# Minibinder variants against a *Pseudoalteromonas* GGDEF domain-containing protein

The target was a GGDEF domain-containing protein from *Pseudoalteromonas*; the sequence used may cover only one domain of it. GGDEF domains are best known for making the bacterial signalling molecule cyclic di-GMP.

Target sequence: MKKRLQKTLRECIKHNKHLVLMMIDLDKFKPINDTYGHEAGDKVLIETAHRFKTLFHEQNDMCIRLGGDEFIVARQVNTFNKAATLEQATTLLKELQQQVSISNTKTCAVGASIGIAVAPTDGTELHELMHNGDKTLYHVKETGRGKVAFYDDIKN

The binder was a 64-residue minibinder.

Starting design: MKFEVIDVDGDFVDFKLNGEEAMAVYDRENNTVTLYQELGIPPKFTDDDLEWAKEKVLEYIKSQ

The two are predicted to dock like this:
């Protein structure tokens, strides 16, 4: 995994492209397990994985999981467009917030929080880029959750 | 469970757990490990598997 991410980042820098790193946390996932059991939580995670793969299915996309309710999307783009990236992240946010069927008679939903860092502007090394994405996600979680932020907007 | 280190590059550790590849990042300041795995359907590791793997990565790092 690391070699693929580092190779992608190096190729972005070499070819004057950009790597968009989205750090995602699912809000309120633990209560689903506590209320409905681990089978329900597993169904939520499976549906969440489908939603990520549907939206980020391009050859230049990587979808990564950090544990129970944390995810990363890495997307290589030729030209960084902040408005377009915000639209993509907002679409992901809305998709993740949709109801999930956990039984024939029950649905539930999670929230999501998204922090974005963009290479090379927000870092040219993988550890730096990931750190800055995580700082941005932390900021989102501390300022109300359920939204998208860019590292460039919070770095001061 | 079967844990195997594939490669180490600074604070990055590529490893296999039961044949499935993942990456760990070691935080030297806090002495903690975060694990990263490519998203699968269904998920490839339980939270217990990930917690066990964090301990194994820390043991490996300390043994170097």
């Amino acid at each position: 995994m690391k070699k693929r991410l580092q190779k992608t980042l190096r190729e972005c820098i070499k070819h004057n492209k950009h790597l968009v790193l989205m750090m995602i946390d699912l809000d309120k996932f633990k209560p689903i397990n506590d209320t409905y059991g681990h089978e329900a939580g597993d169904k939520v995670l499976i549906e969440t994985a489908h939603r990520f793969k549907t939206l980020f299915h391009e050859q230049n996309d990587m979808c990564i999981r950090l544990g129970g309710d944390e995810f990363i999307v890495a997307r290589q783009v030729n030209t960084f467009n902040k408005a377009a990236t915000l639209e993509q992240a907002t679409t992901l946010l809305k998709e993740l917030q949709q109801q999930v069927s956990i039984s024939n008679t029950k649905t539930c939903a999670v929230g999501a929080s998204i922090g974005i860092a963009v290479a090379p502007t927000d870092g040219t090394e993988l550890h730096e880029l990931m750190h800055n994405g995580d700082k941005t996600l932390y900021h989102v979680k501390e300022t109300g959750r359920g939204k998208v932020a860019f590292y460039d907007d919070i770095k001061n | 469970m079967k844990f195997e280190v594939i490669d180490v590059d600074g604070d990055f550790v590529d490893f296999k757990l039961n044949g499935e590849e993942a990456m760990a990042v070691y935080d030297r300041e806090n002495n903690t490990v975060t694990l990263y795995q490519e998203l699968g359907i269904p998920p490839k590791f339980t939270d217990d598997d990930l917690e066990w793997a964090k301990e194994k990565v820390l043991e490996y790092i300390k043994s170097q």

A model generated the interfaces and their binding was predicted from them, so neither structures nor outcomes were measured.

## The site

The site combined several parts of the target. Its N-terminal stretch brought Met1 and the positive charges of Lys2, Lys3 and Arg4. A strand running from Met62 to Gly67 offered backbone for pairing, and Ile64, Leu66, Ile72 and Met130 formed a mostly nonpolar surface. Ala49, His50, Phe52 and Lys53 lay on a helix, and Leu126 and His127 on another.

In the starting design, the binder's Asp9 formed a salt bridge with target Lys2, and Glu38 formed one with target Arg4. Phe12, Met23, Tyr36, Leu39 and Ile41 supplied nonpolar contact, while Gln37 and Leu39 made backbone hydrogen bonds to target Arg65 and Cys63. This design was the first baseline.

## D9E

This mutation lengthened an acidic side chain on the binder's first strand. Predicted binding was unchanged, and the baseline stayed as it was. Asp9 had touched target Lys2 and formed a salt bridge with it. Glu9 kept the salt bridge but lost the closer packing, while the binder's Asp14 moved into contact with Lys2. Both side chains are negatively charged, which probably explains why the swap was harmless.

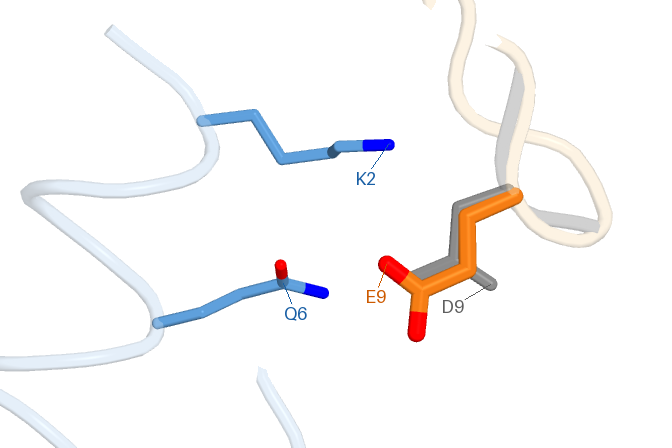
Close-up of D9E with target residues Lys2 and Gln6; the old side chain is gray, the new one orange and the target's residues blue. The close-ups each come from a single predicted structure, whose polar contacts are dashed; the text follows the consensus of the predictions, so the two can differ.

## E38L

On the binder's fourth strand, E38L replaced an acidic residue with a nonpolar one. The variant came out ahead in the prediction and became the new baseline. Glu38 had formed a salt bridge with target Arg4; Leu38 gave that up and rested against target Met1 instead. Asp14 also gained a side-chain hydrogen bond to the backbone of Lys2. A nonpolar side chain probably suits Met1 well enough to repay the lost salt bridge.

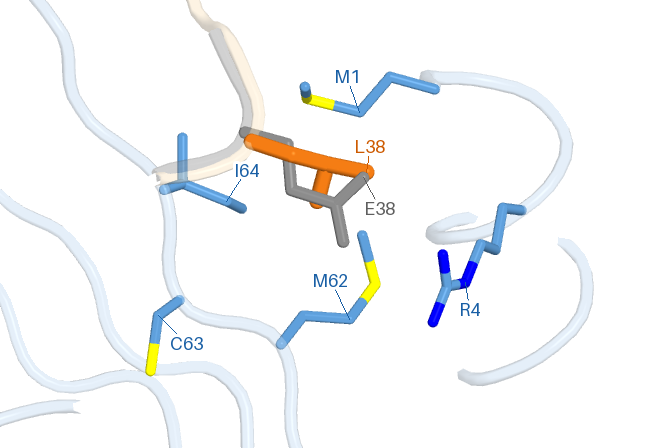
Close-up of E38L with target residues Met1, Arg4, Met62, Cys63 and Ile64.

## D14L

Position 14, on the binder's second strand, went from aspartate to leucine. The mutation is predicted to be strongly harmful, so the baseline was kept. Asp14 had packed against target Lys2 and hydrogen-bonded to its backbone. With Leu14 the model could not place the binder with confidence, leaving no reliable new contacts to compare. A likely reason is the loss of negative charge beside the target's lysines.

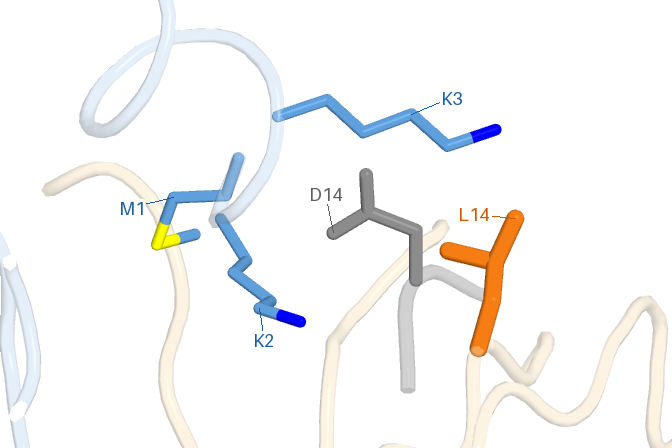
Close-up of D14L with target residues Met1, Lys2 and Lys3.

## Q37A + I41G

This variant trimmed two side chains, one at the end of the fourth strand and one in the loop after it. It was less likely to bind, by the model, and was not carried forward. Gln37 had paired with target Arg65 through backbone hydrogen bonds and also packed against it; Ile41 had covered Ala49, His50 and Lys53. Neither replacement had a dependable modelled position. Lost side-chain bulk may have contributed, but the pair does not show which mutation mattered more.

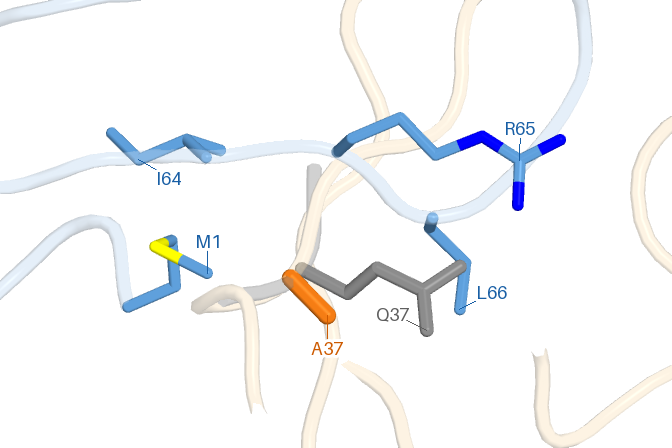
Close-up of Q37A with target residues Met1, Ile64, Arg65 and Leu66.

## I41L + P43L

Two loop positions on the binder both became leucine. Predicted affinity stayed level, and the baseline did not change. Leu41 kept Ile41's contacts with target Ala49, His50 and Lys53. Pro43 had only grazed Ile46 and Arg65, whereas Leu43 packed against both and against Leu45. Glu21 gained a salt bridge with Arg4, but Gln37 and Leu39 lost their packing on Arg65, and Leu39 lost a backbone hydrogen bond to Lys53. These gains and losses may have cancelled out.

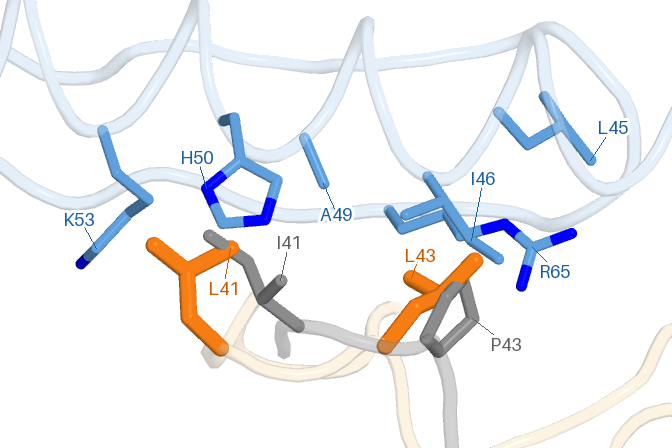
Close-up of I41L and P43L with target residues Leu45, Ile46, Ala49, His50, Lys53 and Arg65.

## F12W

F12W exchanged one aromatic side chain for a larger one on the second strand. Predicted binding was improved, and the variant became the baseline. Phe12 had packed against target Lys2, Leu126 and His127; Trp12 held all three and added Met130. Elsewhere, the binder's Met23 picked up contact with target Leu5. The larger aromatic surface probably helped by covering more of the target.

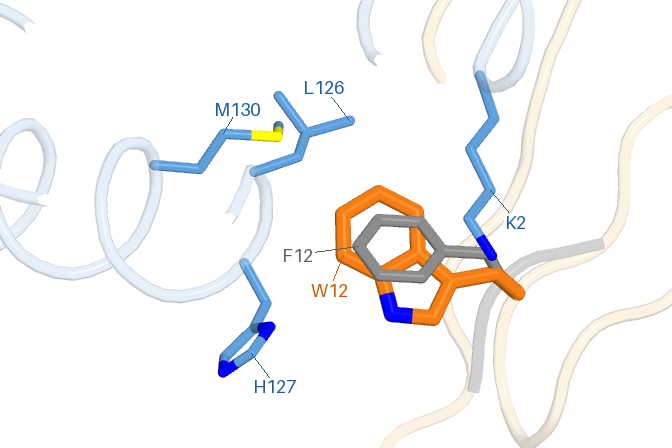
Close-up of F12W with target residues Lys2, Leu126, His127 and Met130.

## Y36R

Here the tyrosine in the middle of the fourth strand became arginine. Predicted affinity decreased sharply, and the baseline stayed. Tyr36 had packed against target Ile64, Leu66, Ile72 and Met130, and no trustworthy placement was found for Arg36. Arginine has neither tyrosine's aromatic ring nor its hydroxyl, which may be why it could not stand in at this mostly nonpolar surface.

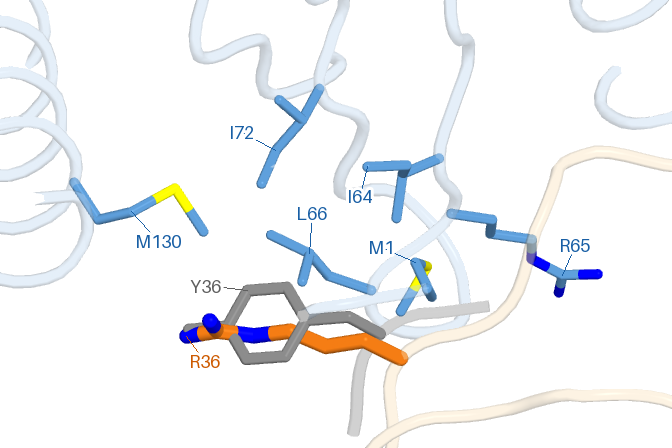
Close-up of Y36R with target residues Met1, Ile64, Arg65, Leu66, Ile72 and Met130.

## D7K + Y36R

This variant paired Y36R with a charge reversal at position 7, on the first strand. It came out far behind in the prediction and was dropped. Asp7 had packed against target Lys3 and formed a salt bridge with it, while Tyr36 had covered its usual nonpolar group. The model was not confident of either new contact. Lysine at position 7 would put like charges together, but Y36R had already been strongly harmful alone, so the share owed to D7K is unknown.

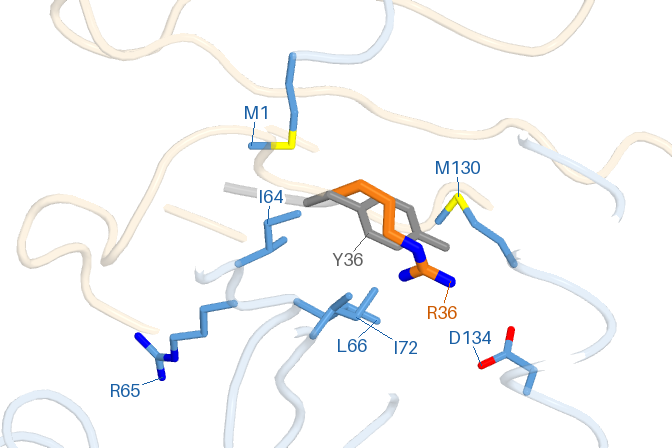
Close-up of Y36R, with the variant laid onto the earlier design's pose, and target residues Met1, Ile64, Arg65, Leu66, Ile72, Met130 and Asp134.

## I6T + A22L

One mutation placed a polar residue on the first strand, and the other enlarged a nonpolar side chain on the third. Together they are predicted to be helpful, and the variant became the baseline. Position 6 had no steady contact with the target before or after, and position 22 only brushed target Met1 in both cases. Asp14 gained packing on Met1, while Met23 lost Leu5 and Met130, and Pro43 lost Ile46. The contacts do not explain the improvement, nor can it be assigned to either mutation.

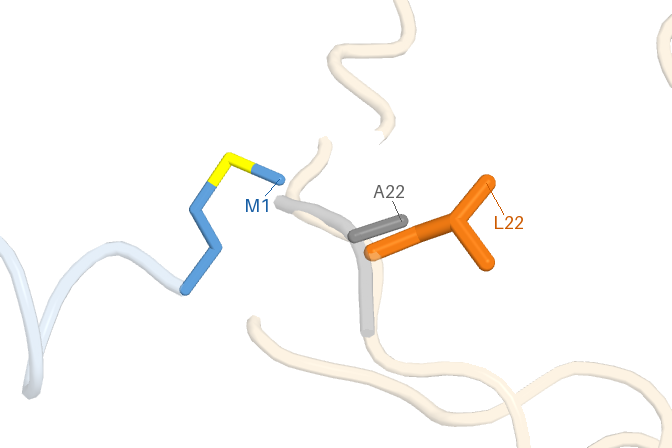
Close-up of A22L with target residue Met1.

## V13I

V13I made a small nonpolar enlargement on the second strand. It is predicted to be harmless, with no gain to justify a new baseline. Neither Val13 nor Ile13 had steady contact with the target. The two side chains are also chemically alike, which fits the flat result.

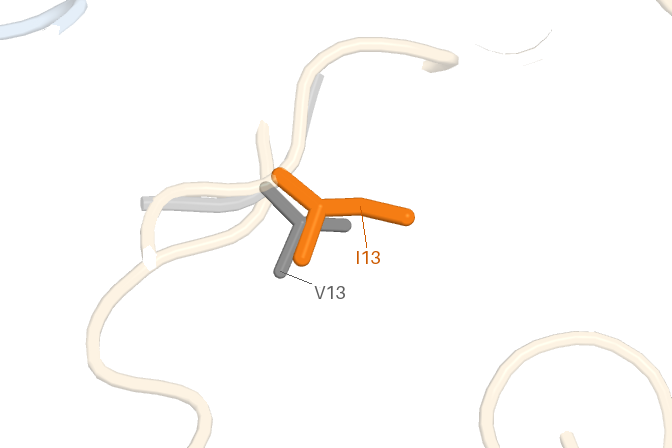
Close-up of V13I, with no target residue close enough to be drawn.

## D9E + I41Y

D9E returned, this time with a tyrosine in the loop at position 41. Predicted binding was reduced, and the baseline was kept. Glu9 retained its packing and salt bridge with target Lys2 and added a hydrogen bond to Gln6; Asp7 also formed a salt bridge with Lys2. Tyr41, however, gave up Ala49, His50 and Lys53 and packed against Ile46 instead. D9E had made no difference alone in an earlier baseline, so the bulkier, more polar Tyr41 is the likelier cause, though it was not tested by itself.

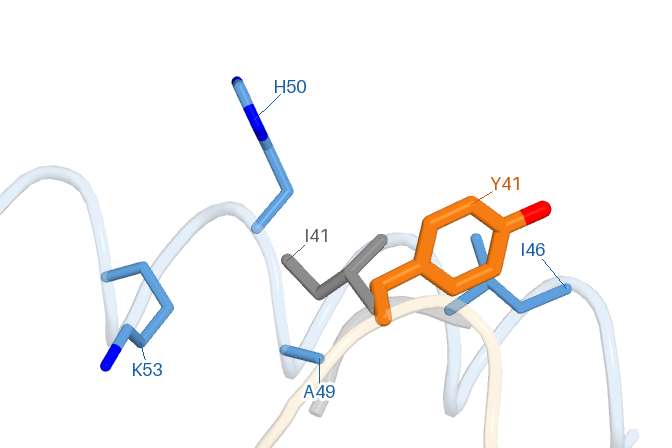
Close-up of I41Y with target residues Ile46, Ala49, His50 and Lys53.

## M23R + Y36F

This variant put a positive charge on the third strand and removed the hydroxyl from Tyr36. By the model, it was much less likely to bind, and it was not carried forward. Met23 had packed against target Met1 and Lys2, and Tyr36 against Ile64, Leu66, Ile72 and Met130. Neither new side chain was placed reliably. Arg23 would bring positive charge towards Lys2, a plausible source of trouble, but the loss cannot be divided between the two mutations.

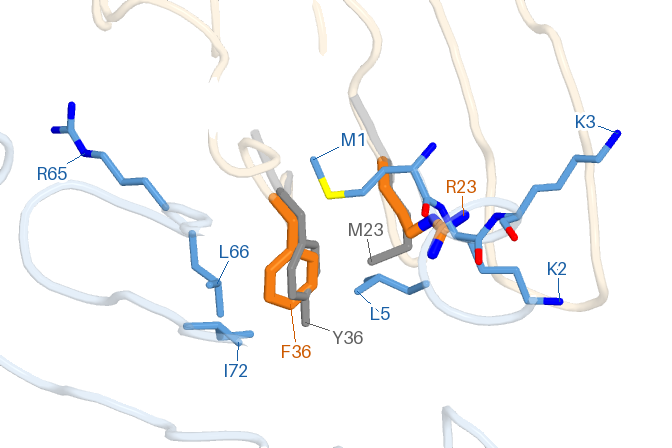
Close-up of M23R and Y36F, with the variant laid onto the earlier design's pose, and target residues Met1, Lys2, Lys3, Leu5, Arg65, Leu66 and Ile72.

## D7N + Y36L

Asp7 lost its charge while Tyr36 became a smaller, nonpolar leucine. The pair is predicted to be strongly harmful, and the baseline remained in place. Asp7 had been packing against target Lys3, and Tyr36 still covered its four nonpolar neighbours. The modelled contacts of both replacements were too uncertain to read. Asn7 lacks the charge to attract Lys3, and Leu36 lacks tyrosine's ring and hydroxyl; either change could have contributed.

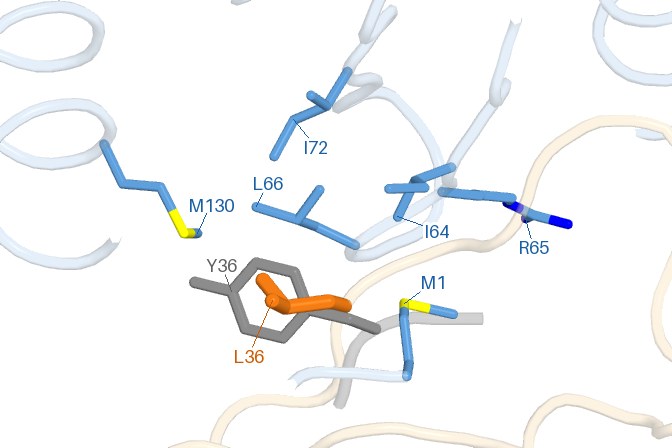
Close-up of Y36L, with the variant laid onto the earlier design's pose, and target residues Met1, Ile64, Arg65, Leu66, Ile72 and Met130.

## K16L + E21D

K16L removed a positive charge from the second strand, and E21D shortened an acidic side chain on the third. Predicted affinity increased, and the variant became the baseline. Position 16 had no steady target contact with either residue. Glu21 had only skimmed target Met1, whereas Asp21 packed against it and hydrogen-bonded to its backbone through the side chain. That new contact may account for some of the gain, but K16L was never separated from it.

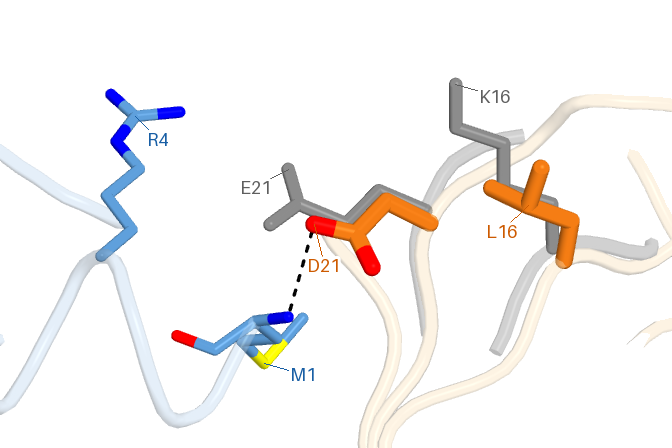
Close-up of K16L and E21D with target residues Met1 and Arg4.

## L38P

Position 38, already changed from glutamate to leucine, now became proline. Predicted binding was unchanged, so Leu38 was kept. Both residues packed against target Met1. Both are nonpolar, which probably matters more here than their exact shape.

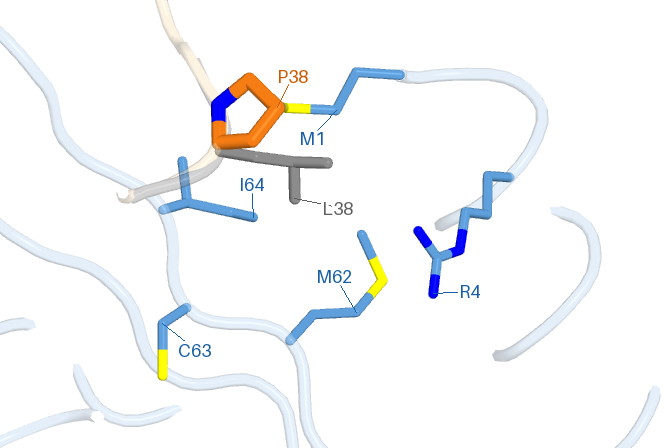
Close-up of L38P with target residues Met1, Arg4, Met62, Cys63 and Ile64.

## D14Q

D14Q replaced the aspartate on the second strand with a longer, neutral side chain. The variant fell far behind in the prediction, and the baseline was retained. Asp14 had by now hydrogen-bonded to the backbone of target Met1, Lys2 and Lys3 while packing on Met1 and Lys2. Gln14 kept only the packing on Lys2 and the hydrogen bond to the backbone of Lys3, although Tyr36 gained contact with Met1. Glutamine can hydrogen-bond but carries no charge, so the missing negative charge is again a likely reason.

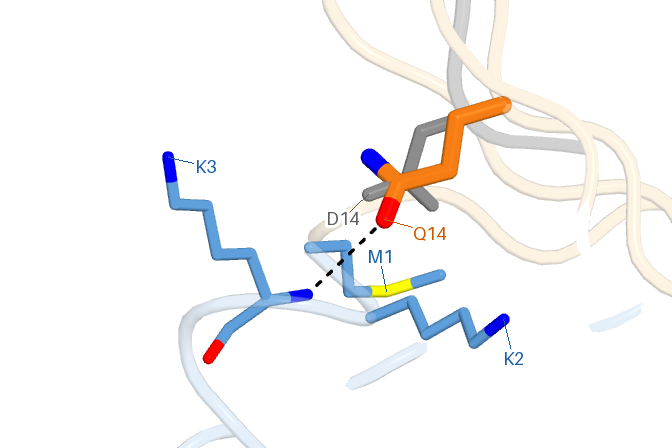
Close-up of D14Q with target residues Met1, Lys2 and Lys3.

## T46S

T46S made a loop side chain slightly smaller while keeping its hydroxyl. It is predicted to be harmless and was not adopted. Neither Thr46 nor Ser46 had steady contact with the target, in keeping with a small change away from the interface.

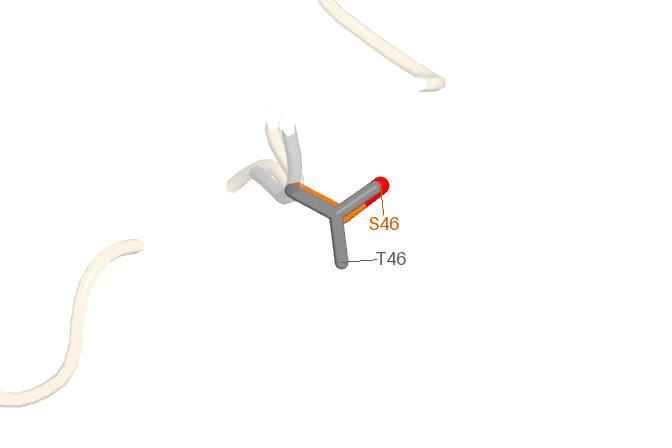
Close-up of T46S, with no target residue close enough to be drawn.

## L22F + Y36F

This variant placed phenylalanine at two positions, on the third and fourth strands. Predicted binding was greatly reduced, and the baseline stood. Leu22 had only brushed target Met1, while Tyr36 had packed against Ile64, Leu66, Ile72 and Met130. The model gave no confident placement for either phenylalanine. Losing tyrosine's hydroxyl may have hurt, but the added bulk at position 22 could also be responsible.

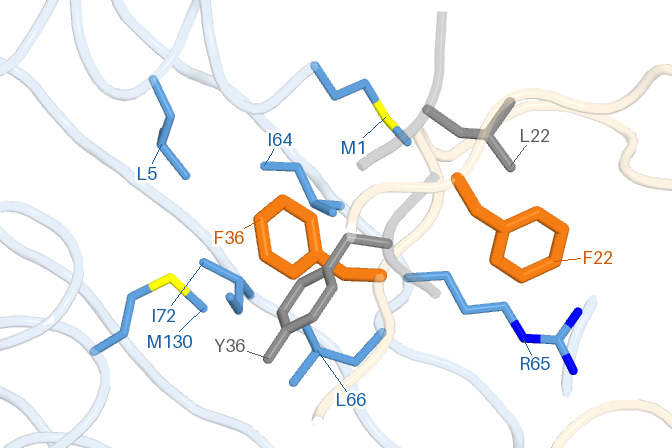
Close-up of L22F and Y36F with target residues Met1, Leu5, Ile64, Arg65, Leu66, Ile72 and Met130.

## Final design

The best design overall was the K16L + E21D variant, which also carried E38L, F12W and I6T + A22L. Its predicted binding was far better than that of the starting design, and its modelled interface was confident.

Final design: MKFEVTDVDGDWVDFLLNGEDLMAVYDRENNTVTLYQLLGIPPKFTDDDLEWAKEKVLEYIKSQ

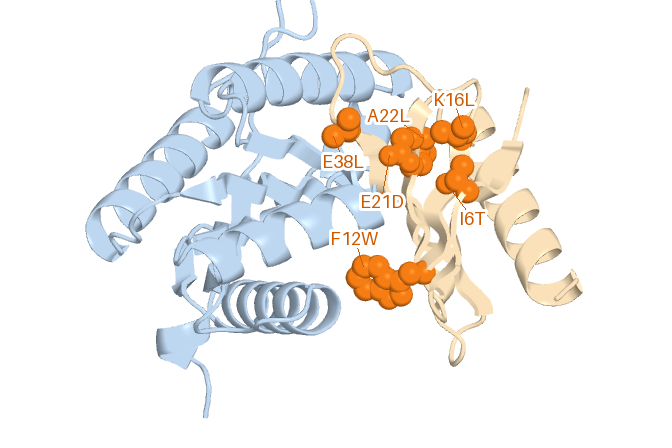
The whole final complex, with the target pale blue, the binder pale orange and the side chains that differ from the start shown as orange spheres.

## What this target wants from a binder

The predictions favor negative charge facing the target's N-terminal lysines. Position 14 gave the clearest case: aspartate was strongly preferred to both leucine and glutamine. Position 9 accepted aspartate or glutamate. Aspartate at position 7 fits the same pattern, but its replacements were tried only alongside changes to Tyr36. Asp21 appears useful against Met1, though it arrived together with K16L.

The nonpolar surface favors a large aromatic side chain at position 12, where tryptophan was preferred to phenylalanine. Tyrosine is the safest choice at position 36. Arginine was strongly harmful there by itself, while phenylalanine and leucine failed only in company, so their own effects remain uncertain. Position 38 favors a nonpolar residue near Met1, and leucine and proline did equally well.

In the loop, position 41 favors a mid-sized nonpolar side chain such as isoleucine or leucine. Glycine and tyrosine both appeared in weaker variants, but never alone. Leu39 packed among Ala49, Phe52, Cys63, Arg65 and Phe71 and paired with the backbone of Cys63; it was never varied, so its importance is inferred from contacts alone.

The predictions advise against removing the charge at position 14 or placing arginine at position 36. Positive charge at positions 7 or 23 also looks risky, though neither was isolated. Finally, I6T + A22L improved the prediction without a clear change in contacts at either site, a reminder that the visible interface does not explain everything.